# Designing a minibinder against an alphaproteobacterial glutathione peroxidase

A site made mostly of loops poses a mixed chemical problem. On this glutathione peroxidase from Alphaproteobacteria, exposed backbone groups lay among aromatic rings and arginines, so a helical binder of 65 residues faced polar, greasy and charged surfaces together. All structures were predicted, and every effect on binding was judged from a model's assessment of the interface, with nothing measured.

Target sequence: MIRLTRRSFASALAILPAATVLTRAGSAQAVPAFQFESIDGGQYDLSDWAGRPILVVNTASMCAYTPQYDQLQALHETYGPRGLVVLAVPSDDFAQEFDSEDEVAEFCDLNFNLTLPMTTITRVRSPDAHPFFAWLDQEYGVRPGWNFNKVLLGPDGRLVEHFGSATRPMGRRMRSRIESLLNT

Starting binder sequence: DEERNEILNDYLDVLDDIQVSVGEVFLDAGASDYSDREKEQFRQLNQAAADVLDSAADIIDEMRQ

A model of the two together, with the target as the first chain:
């Protein structure tokens, strides 16, 4: 006499191993390692922000577009918690910046109360452009044509879009591109 | 609508090209042998042009849905 315990052979249940593991193939340094000095002391390295979209903006203190700092700060506050990095890069290459970092920092503190990351005064035009801007030109043929140009990098470090001075940071063109990168 | 947004982006691209062209004229004037008063007048021209372009961008932003 036999008794069979019904251990269902649930055989079928082990069916999904196929989930593979995929290779996340490591695009191991998707964002190239570019270092900037912080205007507040210390350094930024763009590769520390791999996996996050990065908006890099060359700025100046005495330009008609300088009020866009308020909108850059608004992007930082709105999208920073969702992963966006907004990096301001002051430059005198278009002849509208102060001579020293102390003057830039004081001006920005008095007029804009910024908390977004900001570099020291940096060159953005050849022949002496900072390596990031030289790379952008060499790899994509993109370079700032005036103050408040914006370069949006994706989470993988590739150029998504370059925007000129007239495209506002909180305008719908910019926000739409940022949203598409943040809403996988 | 999408066609309108493409037209508005074309306007923004043209405004950006104008700003670059005006900026290059301004930088060339600053590198030349003009008096300090003339260089200030060139700065004022560059500023006035940028203000016009910025106003046009305001209209574009208002037209988007």
């Amino acid at each position: 006499m036999i008794r069979l315990t019904r251990r269902s052979f649930a055989s079928a249940l082990a069916i999904l191993p196929a989930a593979t593991v995929l290779t996340r193939a490591g695009s191991a340094q998707a964002v190239p390692a570019f270092q900037f000095e912080s205007i507040d002391g210390g350094q930024y390295d763009l590769s520390d922000w791999a996996g996050r979209p990065i908006l890099v903006v060359n700025t100046a203190s005495m330009c008609a577009y300088t009020p866009q700092y308020d909108q850059l700060q608004a992007l930082h506050e709105t999208y920073g918690p969702r992963g966006l990095v907004v990096l301001a890069v002051p430059s005198d290459d278009f002849a509208q910046e102060f001579d020293s970092e102390d003057e830039v920092a004081e001006f920005c503190d008095l007029n804009f109360n910024l908390t977004l990351p900001m570099t020291t005064i940096t060159r953005v035009r050849s022949p002496d452009a900072h390596p990031f801007f030289a790379w952008l030109d060499q790899e994509y043929g993109v370079r700032p044509g005036w103050n408040f140009n914006k370069v949006l990098l994706g989470p993988d470090g590739r150029l998504v879009e370059h925007f000129g001075s007239a495209t506002r940071p909180m305008g719908r063109r910019m926000r739409s591109r940022i949203e598409s990168l943040l809403n996988t | 609508d999408e066609e309108r947004n493409e037209i508005l982006n074309d306007y923004l691209d043209v405004l950006d090209d104008i700003q670059v062209s005006v900026g290059e004229v301004f930088l060339d004037a600053g590198a030349s042998d003009y008096s300090d008063r003339e260089k200030e007048q060139f700065r004022q021209l560059n500023q006035a042009a940028a203000d016009v372009l910025d106003s046009a961008a305001d209209i574009i932003d208002e037209m988007r849905q």

Each mutant was made from the best design so far and compared with it. All substitutions were in the binder.

## The target's arginines and Ala166

In the first helix, asparagine 9, which rested against target Arg173, was changed to glutamine. The mutant ranked about the same and was not kept. Gln9 added a hydrogen bond to Arg173, while binder Asp61 lost its salt bridge to target Arg168. The effects may have been small or may have cancelled.

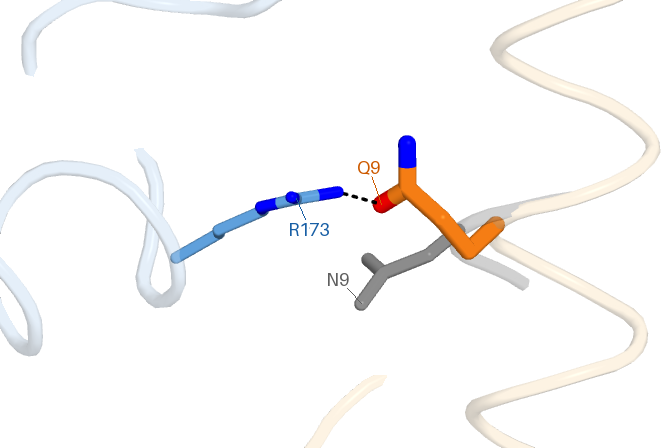
Asparagine 9 to glutamine beside Arg173, with the old side chain gray, the new one orange and the target's residues blue. Only one of the repeated predictions is pictured each time, with dashes for its possible hydrogen bonds; the text follows the consensus of the predictions, so the two can differ.

Leucine 15 to arginine was paired with aspartate 54 to glutamate, in the second helix. Leu15 had grazed target Ala166, and Asp54 had held target Arg168 through a salt bridge and a backbone hydrogen bond. The calculation strongly disfavored the pair. Arg15 hydrogen-bonded to target Thr167, and Glu54 kept the salt bridge and reached target Gln68, but binder Ala57 and Asp61 lost their contacts. The longer side chains may have displaced the second helix.

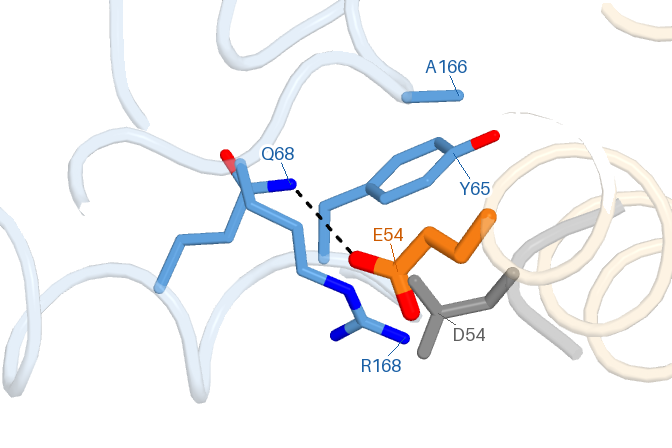
Aspartate 54 to glutamate, with target Tyr65, Gln68, Ala166 and Arg168.

Leucine 15, at the edge of target Ala166, was then changed to phenylalanine alone. This mutant ranked higher and became the best design so far. The ring also only brushed Ala166, so the contacts did not explain the gain.

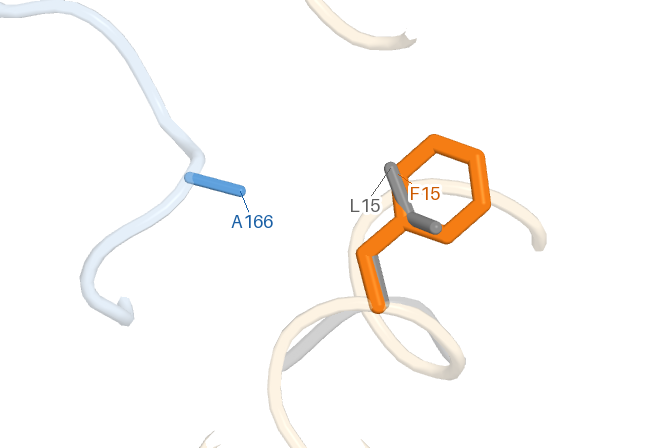
Leucine 15 to phenylalanine near target Ala166.

Aspartate 61 to tryptophan replaced a second-helix residue that formed a salt bridge with target Arg168. It ranked far lower, and the binder could not be placed with confidence. Because the Gln9 mutant had lost that bridge without penalty, the bulky indole was a likelier cause than the missing bridge alone.

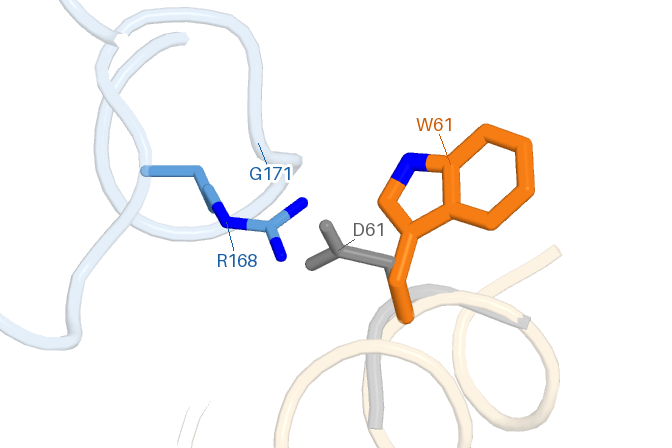
Aspartate 61 to tryptophan, laid onto the earlier design's pose, with target Arg168 and Gly171.

## Around the target's Tyr65 and Trp146

Glutamine 19 to leucine came with valine 20 to glutamine, both in the first helix. Gln19 had hydrogen-bonded to target Tyr65 and lain against that ring and Trp146, while Val20 had covered target Gly145. The mutant was disfavored by the calculation. Gln20 gained a hydrogen bond to the Gly145 backbone, but Leu19 touched only Tyr65, and binder Leu27 also left Trp146. Poorer coverage of the tryptophan may have outweighed the new contacts.

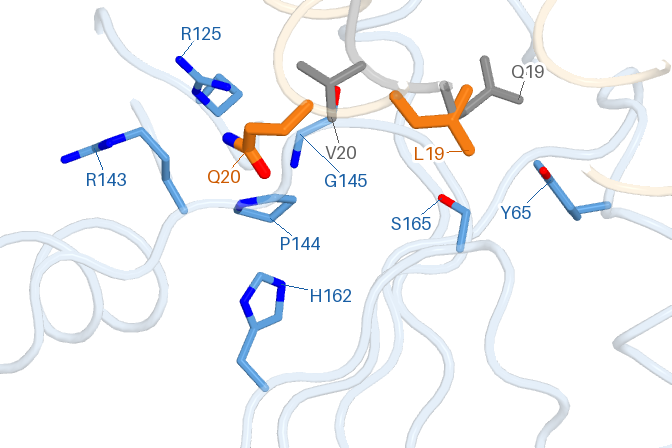
Glutamine 19 to leucine and valine 20 to glutamine, with target residues including Tyr65, Gly145 and Ser165.

Alanine 50, whose methyl group met target Tyr65 from the second helix, was changed to glutamate. The calculation favored this substitution, and it was carried forward. Glu50 hydrogen-bonded to the target's Ala64 backbone, Gln96 and Trp146, and binder Asn46 settled against Trp146. The carboxylate probably satisfied a cluster of donors that alanine could neither reach nor pair with.

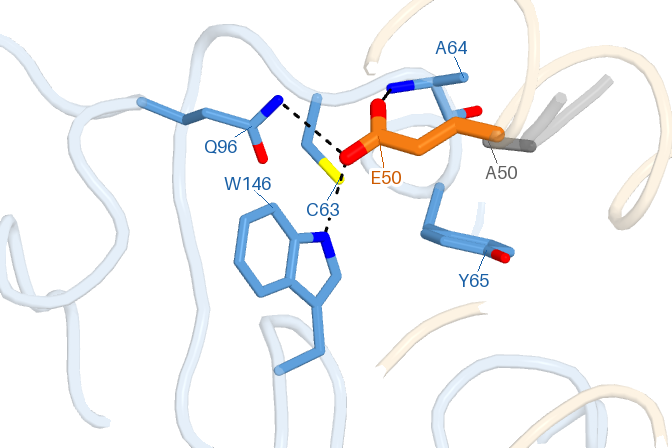
Alanine 50 to glutamate among target Cys63, Ala64, Tyr65, Gln96 and Trp146.

## The target segment from Gly164 to Arg173

One mutant combined aspartate 16 to threonine, glutamate 50 to isoleucine and aspartate 54 to glutamine. Asp16 had hydrogen-bonded to the backbone of target Gly164, Ser165 and Ala166, Glu50 had occupied the donor cluster, and Asp54 had met target Tyr65 and Arg168. The combination ranked far lower and gave no reliable binding geometry. Removing three carboxylates probably stripped out polar anchors, though their separate shares were unknown.

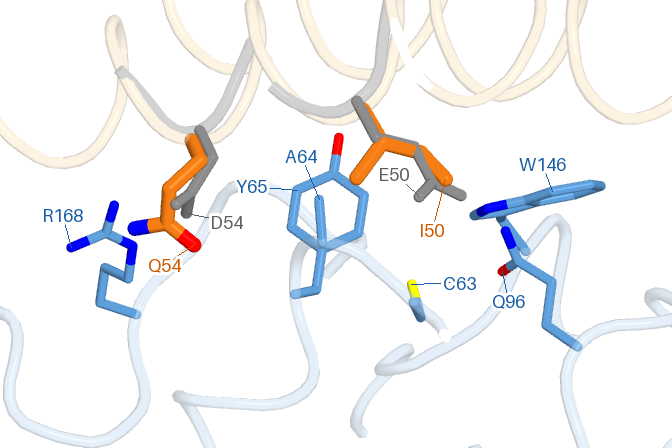
Glutamate 50 to isoleucine and aspartate 54 to glutamine, overlaid on the earlier pose, with target Ala64, Tyr65, Gln96, Trp146 and Arg168.

Asparagine 9 to tyrosine, arginine 43 to lysine and aspartate 54 to tyrosine were made together. Asn9 had touched target Arg173, Arg43 had lacked a steady partner, and Asp54 had contacted target Tyr65 and Arg168. The set was heavily disfavored. Tyr9 stayed on Arg173, Lys43 met target Ala95, and Tyr54 lay on target Ala64 and Tyr65 without the salt bridge. Binder Leu12, Asp16 and Leu27 each lost a contact, suggesting that a large ring at position 54 may have shifted the binder.

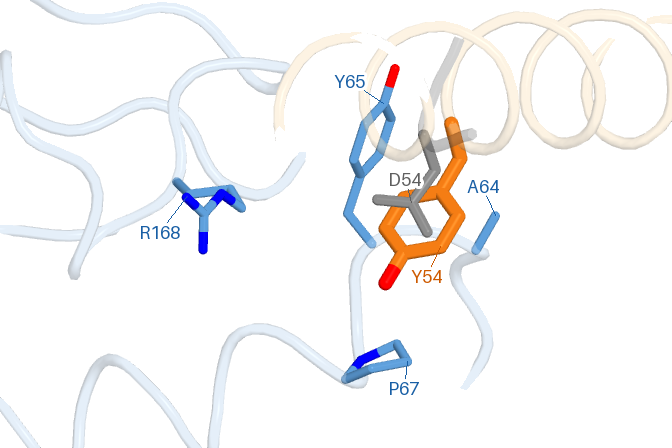
Aspartate 54 to tyrosine, with target Ala64, Tyr65, Pro67 and Arg168.

Aspartate 13 to glutamate lengthened a first-helix side chain that was salt-bridged to target Arg173. The ranking was essentially unchanged, and aspartate stayed. Glu13 found no lasting contact, which implied that this bridge contributed little.

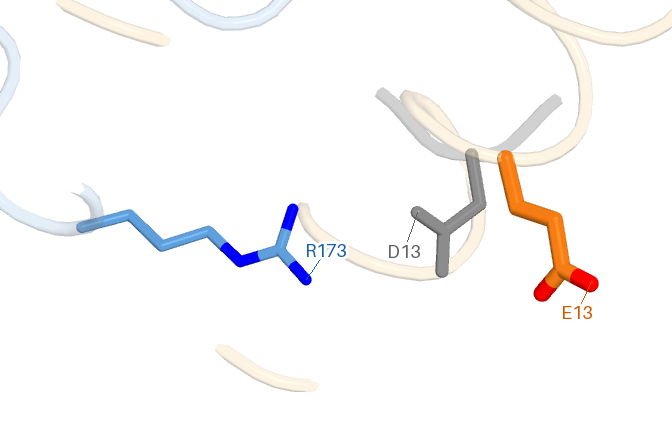
Aspartate 13 to glutamate beside target Arg173.

## The target's Ala64 and its surroundings

In the second helix, glutamine 47 to phenylalanine accompanied arginine 64 to glutamine. Gln47 had skimmed target Met62, Cys63, Ala64 and Gln96, and binder Arg64 had leaned on target Arg172. The mutant ranked higher, and both substitutions were kept. Phe47 packed against target Cys63 and Ala64, while binder Gln64 remained on Arg172. Binder Asn5 and Phe15 also gained contacts, with Arg172 and target Ala166 respectively. The ring plausibly covered a loosely fitted patch, but its effect was not isolated.

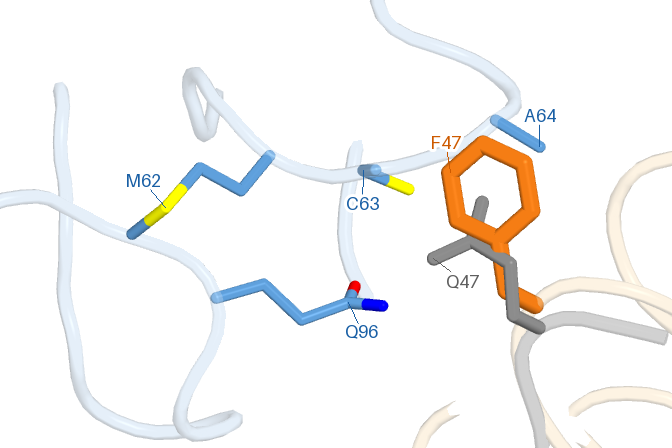
Glutamine 47 to phenylalanine, with target Met62, Cys63, Ala64 and Gln96.

The next mutant carried phenylalanine 15 to leucine, glycine 30 to leucine and aspartate 54 to valine. Phe15 had rested on target Ala166, Gly30 had no stable contact, and Asp54 had still engaged target Tyr65 and Arg168. Favored by the calculation, this became the best design so far. Leu15 kept the Ala166 contact, Leu30 just reached target Ala95, and Val54 gave up Arg168 to sit on target Ala64 and Tyr65. Binder Arg43 gained a hydrogen bond to the Ala95 backbone, and binder Ala57 met Ala166. Compact valine may have suited the nonpolar patch, and replacing glycine may have steadied the first helix.

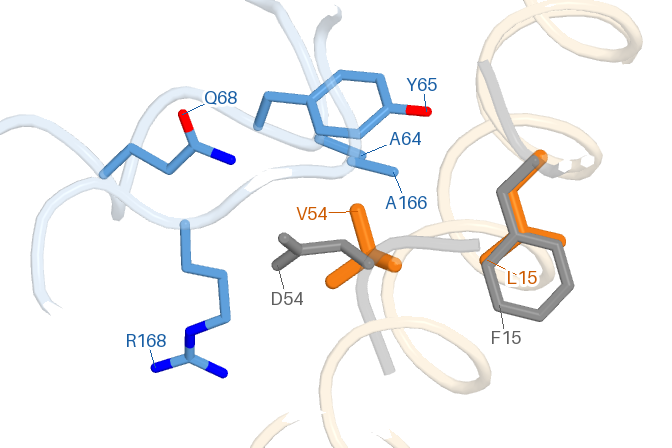
Aspartate 54 to valine and phenylalanine 15 to leucine, with target Ala64, Tyr65, Gln68, Ala166 and Arg168.

Aspartate 13 to threonine, glutamine 19 to methionine and phenylalanine 47 to methionine followed. On the target, Asp13 had paired with Arg173, Gln19 had met Tyr65 and Trp146, and Phe47 had covered Cys63 and Ala64. The calculation showed no clear preference, so none was adopted. Thr13 lost the salt bridge, and binder Asn5, Asn9 and Asp16 each lost a contact. Both methionines preserved their predecessors' packing, which perhaps mattered more.

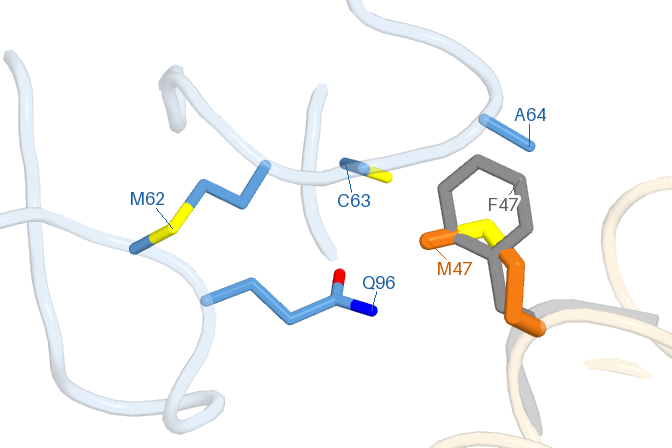
Phenylalanine 47 to methionine near target Met62, Cys63, Ala64 and Gln96.

## The arginine rim and the aromatic residues

Asparagine 9 to tyrosine was combined with aspartate 51 to methionine and aspartate 58 to tyrosine. Asn9 had lain against target Arg173, Asp51 had grazed target Ala64, and Asp58 had formed a salt bridge with target Arg168. This mutant ranked about level and was set aside. Each new side chain packed against the same partner, so nonpolar contact may have compensated for the lost charge pair.

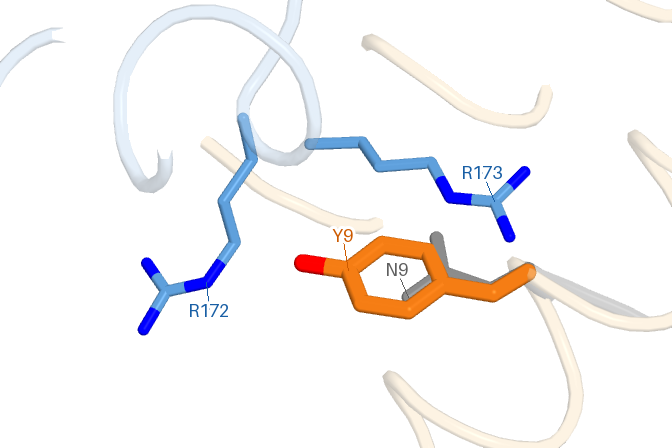
Asparagine 9 to tyrosine beside target Arg172 and Arg173.

Glutamine 19, with its hydrogen bond to target Tyr65 and its packing against Tyr65 and Trp146, was changed to methionine on its own. The rank hardly moved, and glutamine was retained. Met19 touched both rings without the hydrogen bond, suggesting that packing was this position's main contribution.

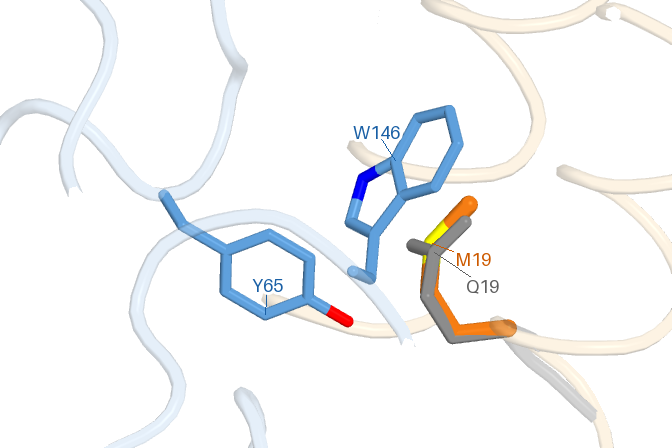
Glutamine 19 to methionine, with the old binder laid onto the new pose beside target Tyr65 and Trp146.

Leucine 53 to isoleucine altered a second-helix residue in marginal contact with target Tyr65. Neither favored nor disfavored, it was not carried forward. Ile53 sat more closely on Tyr65 while binder Leu15 came off target Ala166, possibly an even trade.

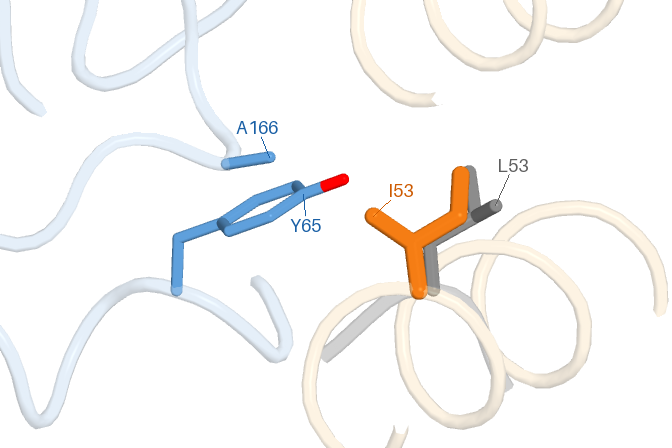
Leucine 53 to isoleucine, with target Tyr65 and Ala166.

Leucine 27 to valine, valine 54 to leucine and glutamine 64 to tryptophan were introduced together. Leu27 had covered target Phe94 and Trp146, Val54 target Ala64 and Tyr65, and Gln64 target Arg172. The mutant ranked lower. Val27 kept both partners and Trp64 spanned target Arg172 and Arg173, but Leu54 lost target Ala64 and binder Asn5 left Arg172. A poorer fit at position 54 would agree with the other large replacements there, although none was tested alone.

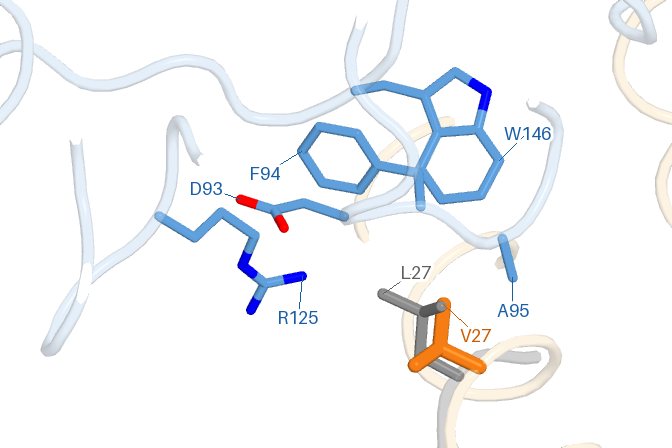
Leucine 27 to valine among target Asp93, Phe94, Ala95, Arg125 and Trp146.

## The whole interface

The best design overall carried glycine 30 to leucine, glutamine 47 to phenylalanine, alanine 50 to glutamate, aspartate 54 to valine and arginine 64 to glutamine, with position 15 back at leucine. It ranked far higher than the start, and its interface was predicted with confidence.

Final binder sequence: DEERNEILNDYLDVLDDIQVSVGEVFLDALASDYSDREKEQFRQLNFAAEDVLVSAADIIDEMQQ

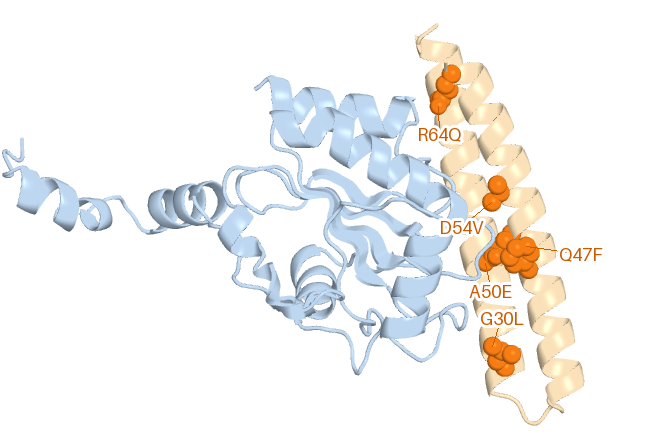
The final complex, with the target pale blue, the binder pale orange and side chains that differ from the start as orange spheres.

The predictions favored a carboxylate on each helix: Asp16 against the target backbone from Gly164 to Ala166, and Glu50 among target Ala64, Gln96 and Trp146. Of these, only Glu50 was supported by a single substitution. Around them, the favored designs used packing, with phenylalanine or methionine at 47 over target Cys63 and Ala64, compact valine at 54, glutamine or methionine at 19 across target Tyr65 and Trp146, and Leu27 on target Phe94 and Trp146.

Binder positions 9, 13, 53 and 58 tolerated change, and an extra hydrogen bond did not ensure better predicted binding. The calculation disfavored tryptophan in place of Asp61 beside target Arg168. It also disfavored combinations that enlarged position 54, removed the anchoring carboxylates, or paired Leu19 with Gln20 at the expense of contact with target Trp146.